User: A tyrosine on a target helix sits amid this site on a Bacteroidales peptidyl-arginine deiminase. How does the minibinder meet it?

Target: MITDDQTNKVYFSEYLRAYKCWKSIKEALLEHEINFEMLPGTKDIWVRDFMPIQKDVKSFIGYEYNPDYHKEEQQYITPDVHNCFEFTHNNLMIMDVIVDGGNVIKCNDKVIMTDKVFVENKEKNREFLKTILEESFGCEVVFIPWDKAEKCGHSDGMVRYVEPGHIVINNYADIDEQLREELLKVLRLHFSKISELQYGKYAQMNSWVHINFLRVGNFLLVPQIGIASDTVAIEQLKEIYRDCEVVPCEAKGIVAKGGAFNCVSWNIKE

Starting binder: MDEKMSLEEIMEYLAQMIRQMKAAGISNQDVVEAVMDEWNRLMAARSGDDDDDDDDEADEFMALLHKYLHDQ

Modelled complex:
Amino acid sequence: MITDDQTNKVYFSEYLRAYKCWKSIKEALLEHEINFEMLPGTKDIWVRDFMPIQKDVKSFIGYEYNPDYHKEEQQYITPDVHNCFEFTHNNLMIMDVIVDGGNVIKCNDKVIMTDKVFVENKEKNREFLKTILEESFGCEVVFIPWDKAEKCGHSDGMVRYVEPGHIVINNYADIDEQLREELLKVLRLHFSKISELQYGKYAQMNSWVHINFLRVGNFLLVPQIGIASDTVAIEQLKEIYRDCEVVPCEAKGIVAKGGAFNCVSWNIKE
Amino acid sequence: MDEKMSLEEIMEYLAQMIRQMKAAGISNQDVVEAVMDEWNRLMAARSGDDDDDDDDEADEFMALLHKYLHDQ
């Protein structure tokens, strides 16, 4: 799998240009010389959730994007990724599985997903679904408990890849010790180093957002929403991602819509 | 001329622009690009530097685009 540190280009929906935070995102990307382009043919800004997963430089894994939280908003579902990006016939393979791309965290030789994927595909046998995912990705899939406080069930609000054997989880030590223990019970079987965000007295309801950063190579664009954890998150991510440029960027408008910088971006290696 | 347009005036103007470009046979992709440029120009001129936290205007503009470009 192509991990975020191997990527060198990022794509956004053309509709993201309608939102005030786009100016700040664009300025940060230009200042740090990050290559970006806009995707045509999208119907919504959440391109992470419907654009294919990059397996290697020339190979992408597609899926069925049919989120249960958009069942009455079909006009916002992008129907065909070929309208957005040129794939050769040999470079895109489609899994017969309902997935949200934000539920796929590529971790070198493993992929992390929440177990929401079993709920979204309840008509498939659990072992059969696991087999489809692992064969399609070409690696082991580690299933973690879904954070039931959030209806989308996306892992990109819970855990991120740092480097081989090293991941970071959200501030569950501040807000949900039971979920934290369940996550660590699974993740310690698969990763030798697990960093944890922890904001203590600065933790607020929307502090989850800082882990939903965009990473392209050694560049991190970290959501800032005018809350007390904004600065603390930057300091902790600099310690965890030691050789990266960790850049704060205003994100209020899109966070009000339920996502942040990972959710609105599709980064690849070209 | 130099007065800032109301949001309602902007939406009516952009709706007319979309209809005219489509009648001229311009592709949906080119319509979105041109109308998005115009939206950003008009909203920049309108911005009062006050409360802009939730981008409700952007949601209304998205609904306009869907109505005229993705209706069906």
């Amino acid at each position: 799998m192509i991990t975020d540190d191997q990527t060198n280009k990022v794509y956004f929906s053309e509709y993201l240009r309608a939102y005030k935070c786009w100016k700040s995102i664009k300025e940060a990307l230009l200042e740090h010389e990050i290559n970006f382009e806009m995707l045509p043919g999208t119907k919504d800004i959440w391109v992470r959730d419907f654009m294919p997963i990059q397996k290697d430089v020339k190979s992408f894994i597609g899926y069925e994007y049919n989120p249960d939280y958009h069942k009455e908003e079909q006009q916002y579902i992008t129907p065909d990724v070929h309208n957005c990006f040129e794939f050769t016939h040999n470079n895109l393979m489609i899994m017969d599985v309902i997935v949200d791309g934000g539920n796929v965290i590529k971790c070198n030789d493993k992929v992390i997903m929440t177990d929401k994927v079993f709920v979204e595909n309840k008509e498939k046998n659990r072992e059969f679904l696991k087999t489809i995912l692992e064969e399609s990705f070409g690696c082991e899939v580690v299933f973690i408990p879904w954070d039931k406080a959030e209806k989308c069930g996306h892992s990109d609000g819970m855990v991120r890849y740092v480097e081989p054997g090293h991941i970071v989880i959200n501030n569950y030590a501040d807000i949900d010790e039971q979920l934290r223990e369940e996550l660590l019970k699974v993740l310690r079987l698969h990763f030798s180093k697990i960093s944890e965000l922890q904001y203590g007295k600065y933790a607020q309801m929307n502090s989850w957002v800082h882990i939903n950063f965009l990473r392209v190579g050694n560049f991190l664009l970290v959501p800032q929403i005018g809350i007390a954890s904004d600065t603390v998150a930057i300091e902790q991510l600099k310690e965890i991602y030691r050789d990266c440029e960790v850049v704060p960027c205003e994100a209020k408008g899109i966070v009000a819509k339920g996502g942040a910088f990972n959710c609105v971006s599709w980064n690849i290696k070209e | 001329m130099d007065e800032k347009m109301s949001l309602e005036e902007i939406m009516e103007y952009l709706a007319q622009m979309i209809r005219q470009m489509k009648a001229a046979g311009i592709s949906n992709q080119d319509v979105v690009e041109a109308v998005m440029d115009e939206w950003n120009r008009l909203m920049a001129a309108r911005s009062g530097d006050d409360d802009d936290d939730d981008d409700d205007e952007a949601d209304e503009f998205m609904a306009l685009l869907h109505k005229y470009l993705h209706d069906q």

Expert: The binder's second and third helices gather around that residue, target Tyr15, and nearby Ala18, while binder aspartates pair with the target's Arg17, Lys252 and Lys257. All structures and binding outcomes here are computed, so they are plausible estimates rather than measurements.

User: If built, would a binder with E33A and A63G beat the start?

Expert: Probably not; they are predicted to be even. Position 33 grazes target Arg17 either way, and Gly63 gives up only a faint touch on target Tyr76. The start remains the current lead.

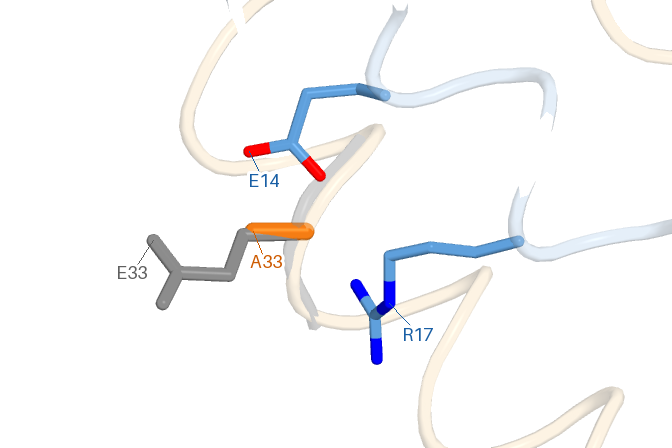
E33A beside target Glu14 and Arg17, with the old side chain gray, the new orange and target residues blue. In every panel, a dashed line is a polar contact in that particular model; the discussion ignores those that don't recur across predictions.

User: Is A58Y with H70Q an upgrade?

Expert: No, it's a large predicted downgrade, with no reliable placement. In the current lead, Ala58 nestles against target Ala18 and Tyr19, and binder His70 hydrogen-bonds to target Tyr15. Crowding at 58 or losing that bond could be responsible.

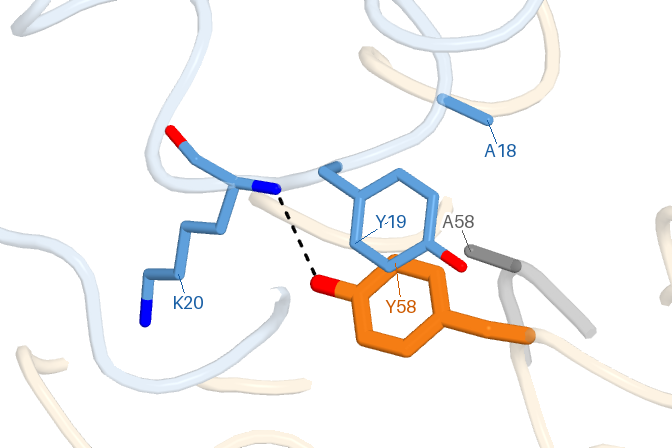
A58Y near target Ala18, Tyr19 and Lys20.

User: True or false: E33S with D55T would outperform the current lead.

Expert: False, a tie is expected. Ser33 only skims the target. Thr55 loses the aspartate's packing and its hydrogen bond to target Lys20's backbone, but binder Asp54 settles against that lysine, perhaps compensating.

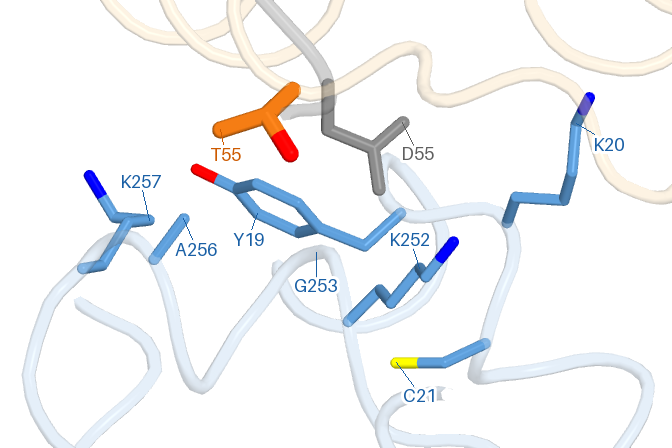
D55T among target Tyr19, Lys20, Gly253 and Lys257.

User: Do Q29T and A58F improve recognition?

Expert: No, predicted recognition worsens sharply, and no convincing complex emerges. Gln29 originally rests on target Pro40, so its replacement may matter, but a second setback with a ring at 58 suggests little room there.

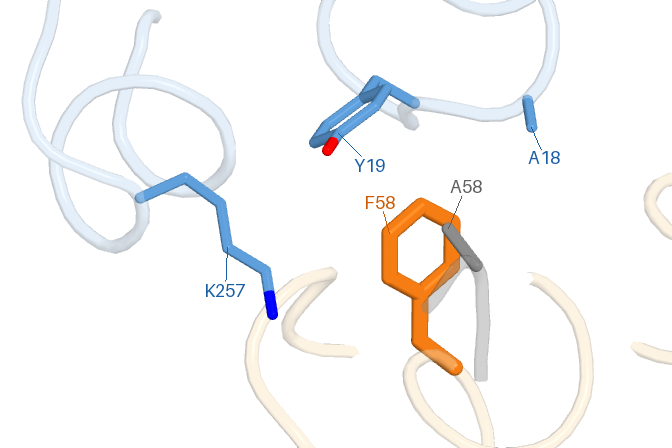
A58F beside target Ala18, Tyr19 and Lys257.

User: Would a variant with N40Q and H66D beat the current lead?

Expert: Probably not; it is predicted to fall short. Gln40 still bonds to target Arg17. Asp66, however, loses the histidine's packing on target Tyr15, Gln75 and Tyr76 and its bond to Lys43's backbone, the likelier cost.

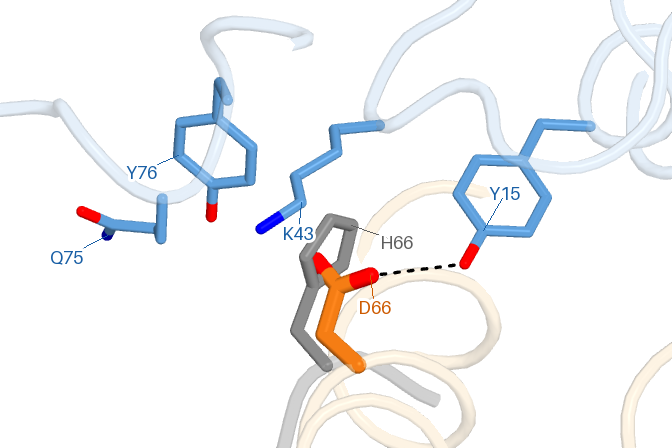
H66D among target Tyr15, Lys43, Gln75 and Tyr76.

User: Is D55M plus M62V an upgrade?

Expert: No, it's modelled as a sideways move. Met55 trades contacts around target Lys20 for packing on Ala256 and Lys257. Val62, still hydrophobic, keeps touching target Tyr15 and Tyr19.

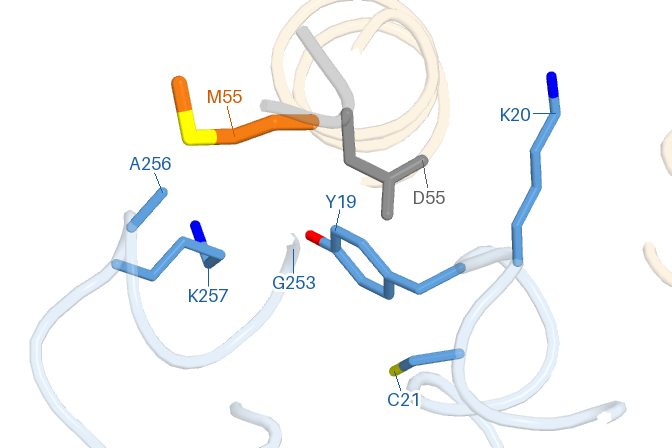
D55M near target Lys20, Ala256 and Lys257.

User: True or false: E33Q with D54P would bind better.

Expert: False, the prediction is a tie. Gln33 brushes target Arg17 as the glutamate does, and Pro54, in the binder's loop, gains only a glancing contact with target Lys20. Binder Trp39 loses its bond to target Ala18's backbone without evident cost.

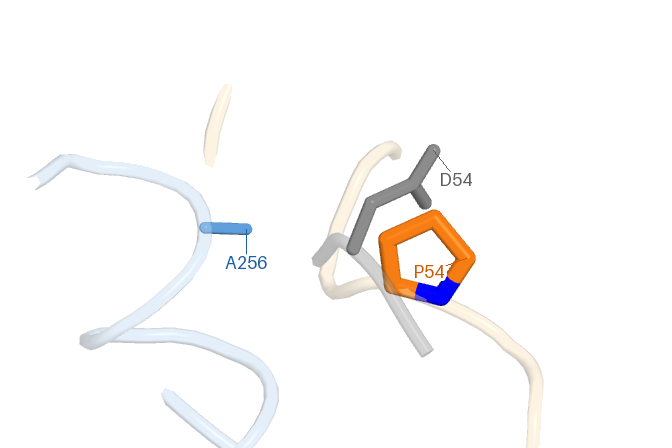
D54P with target Ala256.

User: Do D56E and M62F confer improved recognition?

Expert: No, computed recognition is far worse. Glu56 loses the salt bridge to target Lys257, while Phe62 keeps target Tyr15 but leaves Tyr19 for Lys43, Asp44 and Tyr76. Either the missing charge pair or the rigid ring could explain it.

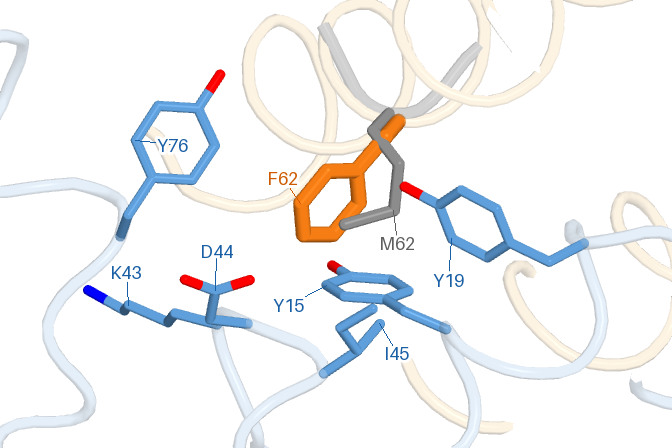
M62F among target Tyr15, Tyr19, Lys43, Asp44 and Tyr76.

User: If built, would M36I with L65I beat the current lead?

Expert: Most likely, yes; predicted binding improves, making this the current lead. On the second helix, Ile36 keeps target Tyr15 and Arg17 and exchanges Ala18 for Glu14. On the third, Ile65 keeps target Tyr15. Isoleucine may fit more snugly around that ring, though neither mutation is isolated.

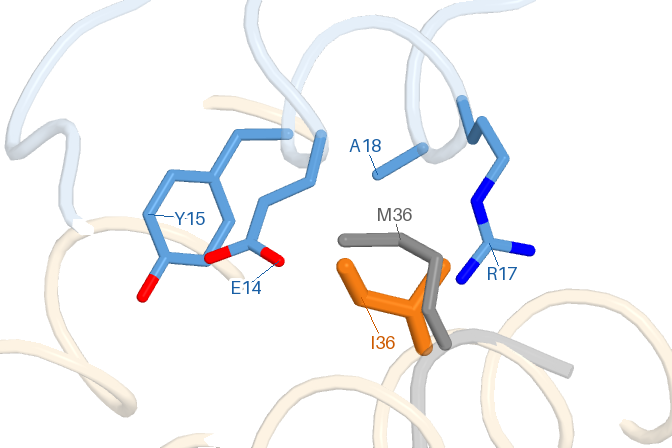
M36I beside target Glu14, Tyr15, Arg17 and Ala18.

User: Is I36M with F61Y an upgrade on that?

Expert: No, it's a steep predicted downgrade. Met36 returns from target Glu14 to Ala18. Tyr61 touches target Tyr15 as well as the phenylalanine's partner, Ala18, while binder Met62 loses target Tyr19. The added hydroxyl may disturb neighbouring packing.

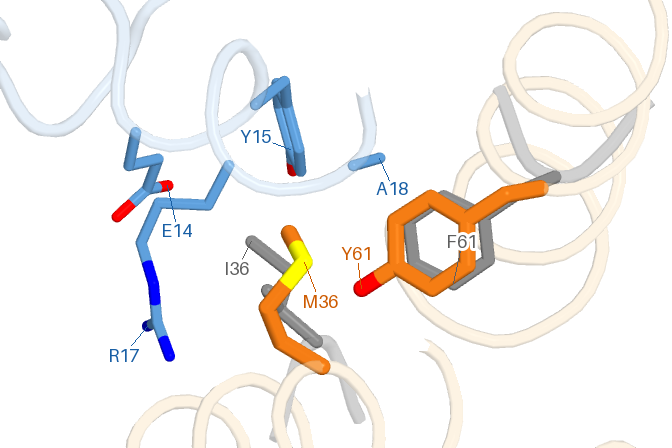
I36M and F61Y near target Glu14, Tyr15, Arg17 and Ala18.

User: True or false: I36M with A63L would outperform the current lead.

Expert: False, it is expected to underperform. Position 63 hardly reaches target Tyr76 with either side chain, whereas Met36 again gives up target Glu14. That points toward isoleucine being useful at 36.

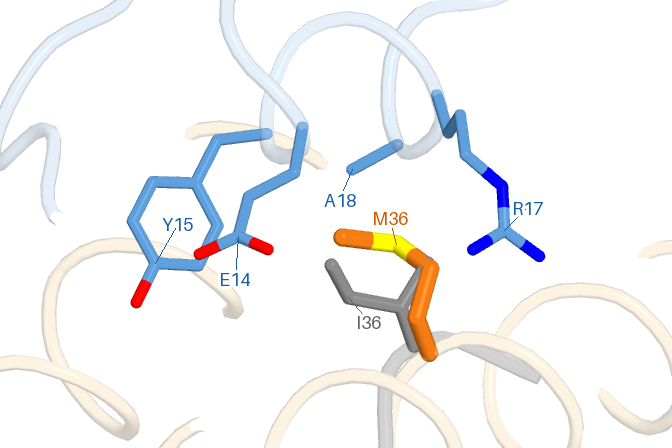
I36M against target Glu14, Tyr15, Arg17 and Ala18.

User: Do E57D and F61Y improve recognition?

Expert: No, modelled recognition drops greatly. Position 57 has no lasting target contact either way. Tyr61 again reaches target Tyr15, and binder Asp59 and Met62 lose their bond and packing, respectively, with target Tyr19. Two large drops sharing F61Y suggest the hydroxyl fits poorly.

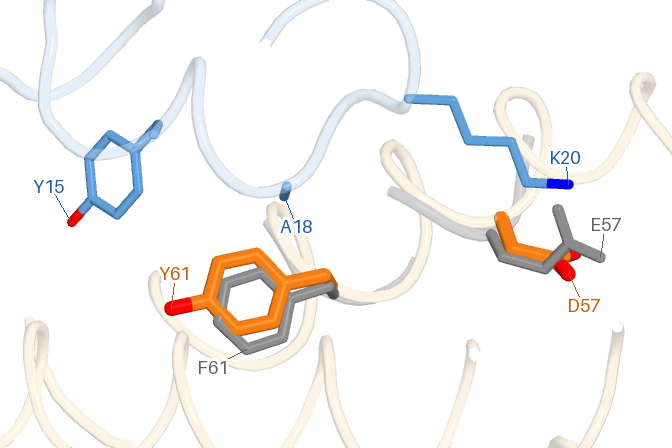
F61Y and E57D with target Tyr15, Ala18 and Lys20.

User: Would a D52E and M62A variant beat the current lead?

Expert: Probably not; weaker binding is predicted. Glu52 sheds only a faint loop contact with target Lys20. Ala62 retains target Tyr15 but loses Tyr19, so alanine may be too short where valine earlier seems sufficient.

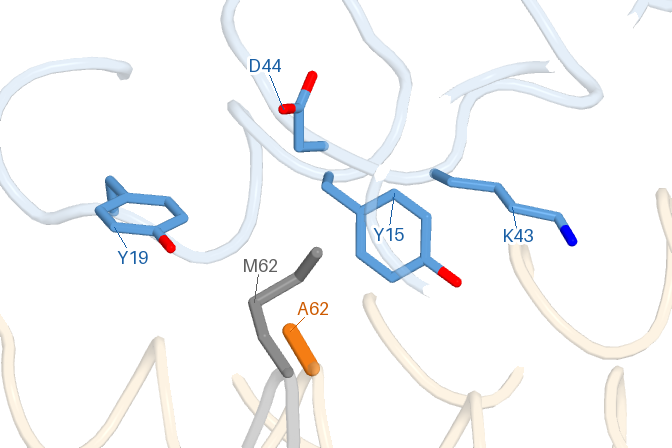
M62A among target Tyr15, Tyr19, Lys43 and Asp44.

User: Is V32Y with I36W an upgrade?

Expert: No, it's a severe predicted downgrade, leaving no dependable bound arrangement. Val32 and Ile36 both lie against target Glu14 and Tyr15 in the current lead, so two bulky rings probably overfill that space.

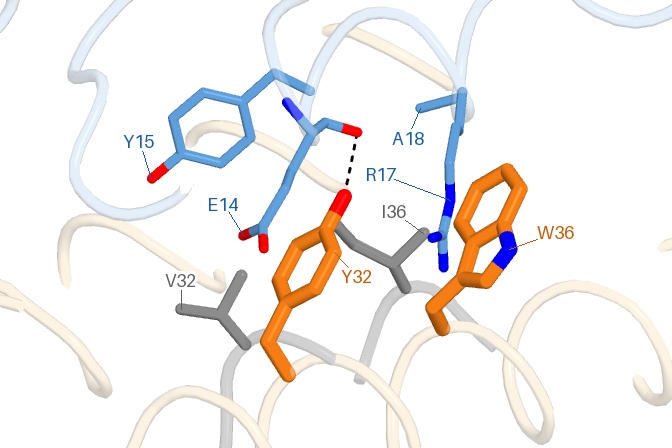
I36W and V32Y beside target Glu14, Tyr15, Arg17 and Ala18.

User: True or false: E33V with H66N would outperform the current lead.

Expert: True, it is predicted to, and both mutations carry forward. Unlike the loosely engaged glutamate, Val33 packs against target Glu14 and bonds through its backbone to target Arg17. Asn66 loses packing on target Gln75 and Tyr76, keeps the bond to Lys43's backbone and takes over bonding to Tyr15 from binder His70. Both the amide and one less negative charge near target Glu14 may help.

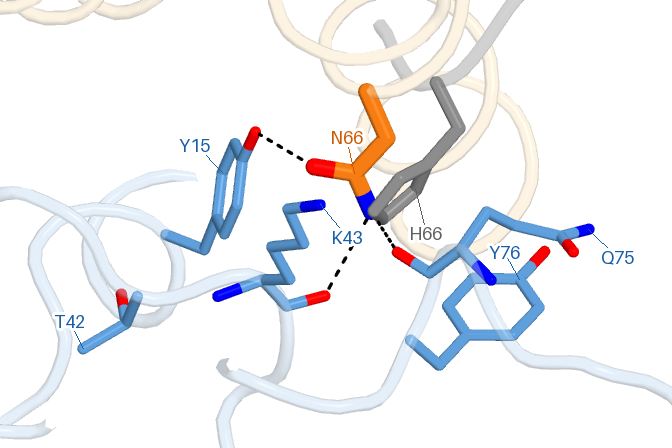
H66N among target Tyr15, Lys43, Gln75 and Tyr76.

User: Do D53I and H70Y confer improved recognition?

Expert: Yes, predicted recognition improves, and this becomes the current lead. In the loop, Ile53 swaps a backbone hydrogen bond with target Gly253 for packing on Tyr19 and Lys20, whose ring and long carbon chain plausibly suit a hydrophobic partner. Tyr70 leans on target Lys43 as the histidine does. Either mutation could contribute.

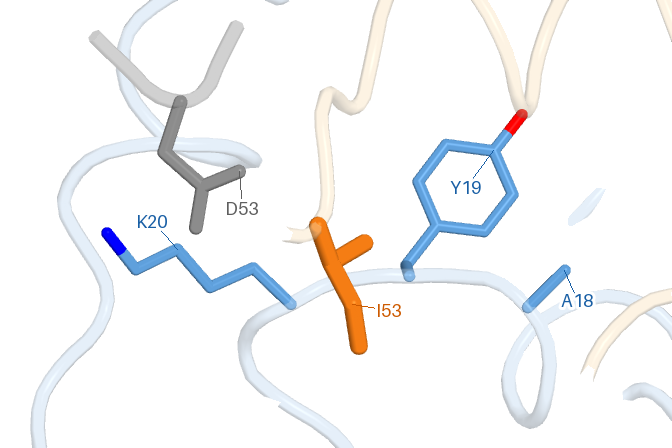
D53I near target Ala18, Tyr19 and Lys20, with the old binder overlaid on the new pose.

User: Which design is best overall?

Expert: The one carrying E33V, M36I, D53I, L65I, H66N and H70Y, predicted to bind far better than the start, with a confidently modelled interface.

Its sequence: MDEKMSLEEIMEYLAQMIRQMKAAGISNQDVVVAVIDEWNRLMAARSGDDDDIDDDEADEFMALINKYLYDQ

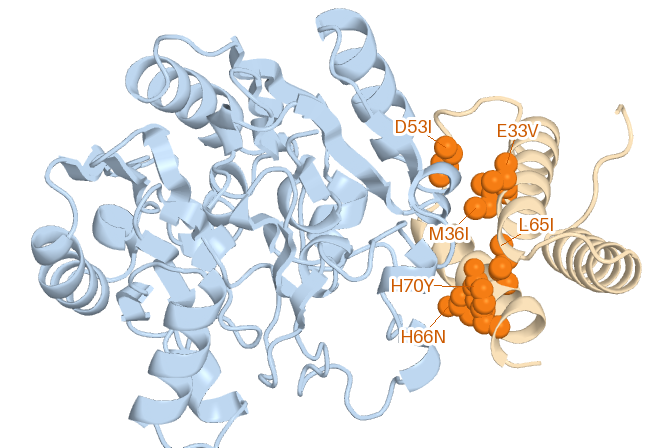
The whole final complex, target pale blue and binder pale orange, with side chains that differ from the start as orange spheres.

User: What does this target want from a binder?

Expert: The predictions favor moderately sized hydrophobic side chains around target Glu14 and Tyr15, supplied by binder Val32, Ile36, Met62 and Ile65, with binder Ala58 and Phe61 covering target Ala18. They also favor valine at 33 together with a hydrogen-bonding asparagine at 66, and isoleucine at 53 together with tyrosine at 70. The best design keeps salt bridges from binder Asp37 to target Arg17, and from binder Asp56 and Asp59 to target Lys257. Binder positions 54 and 55 appear tolerant.

Because the mutations come in pairs, individual blame is inferred. Still, the predictions argue against aromatic bulk at 58 or at 32 and 36 together, tyrosine at 61, alanine or phenylalanine at 62, aspartate at 66, and losing the salt bridge at 56.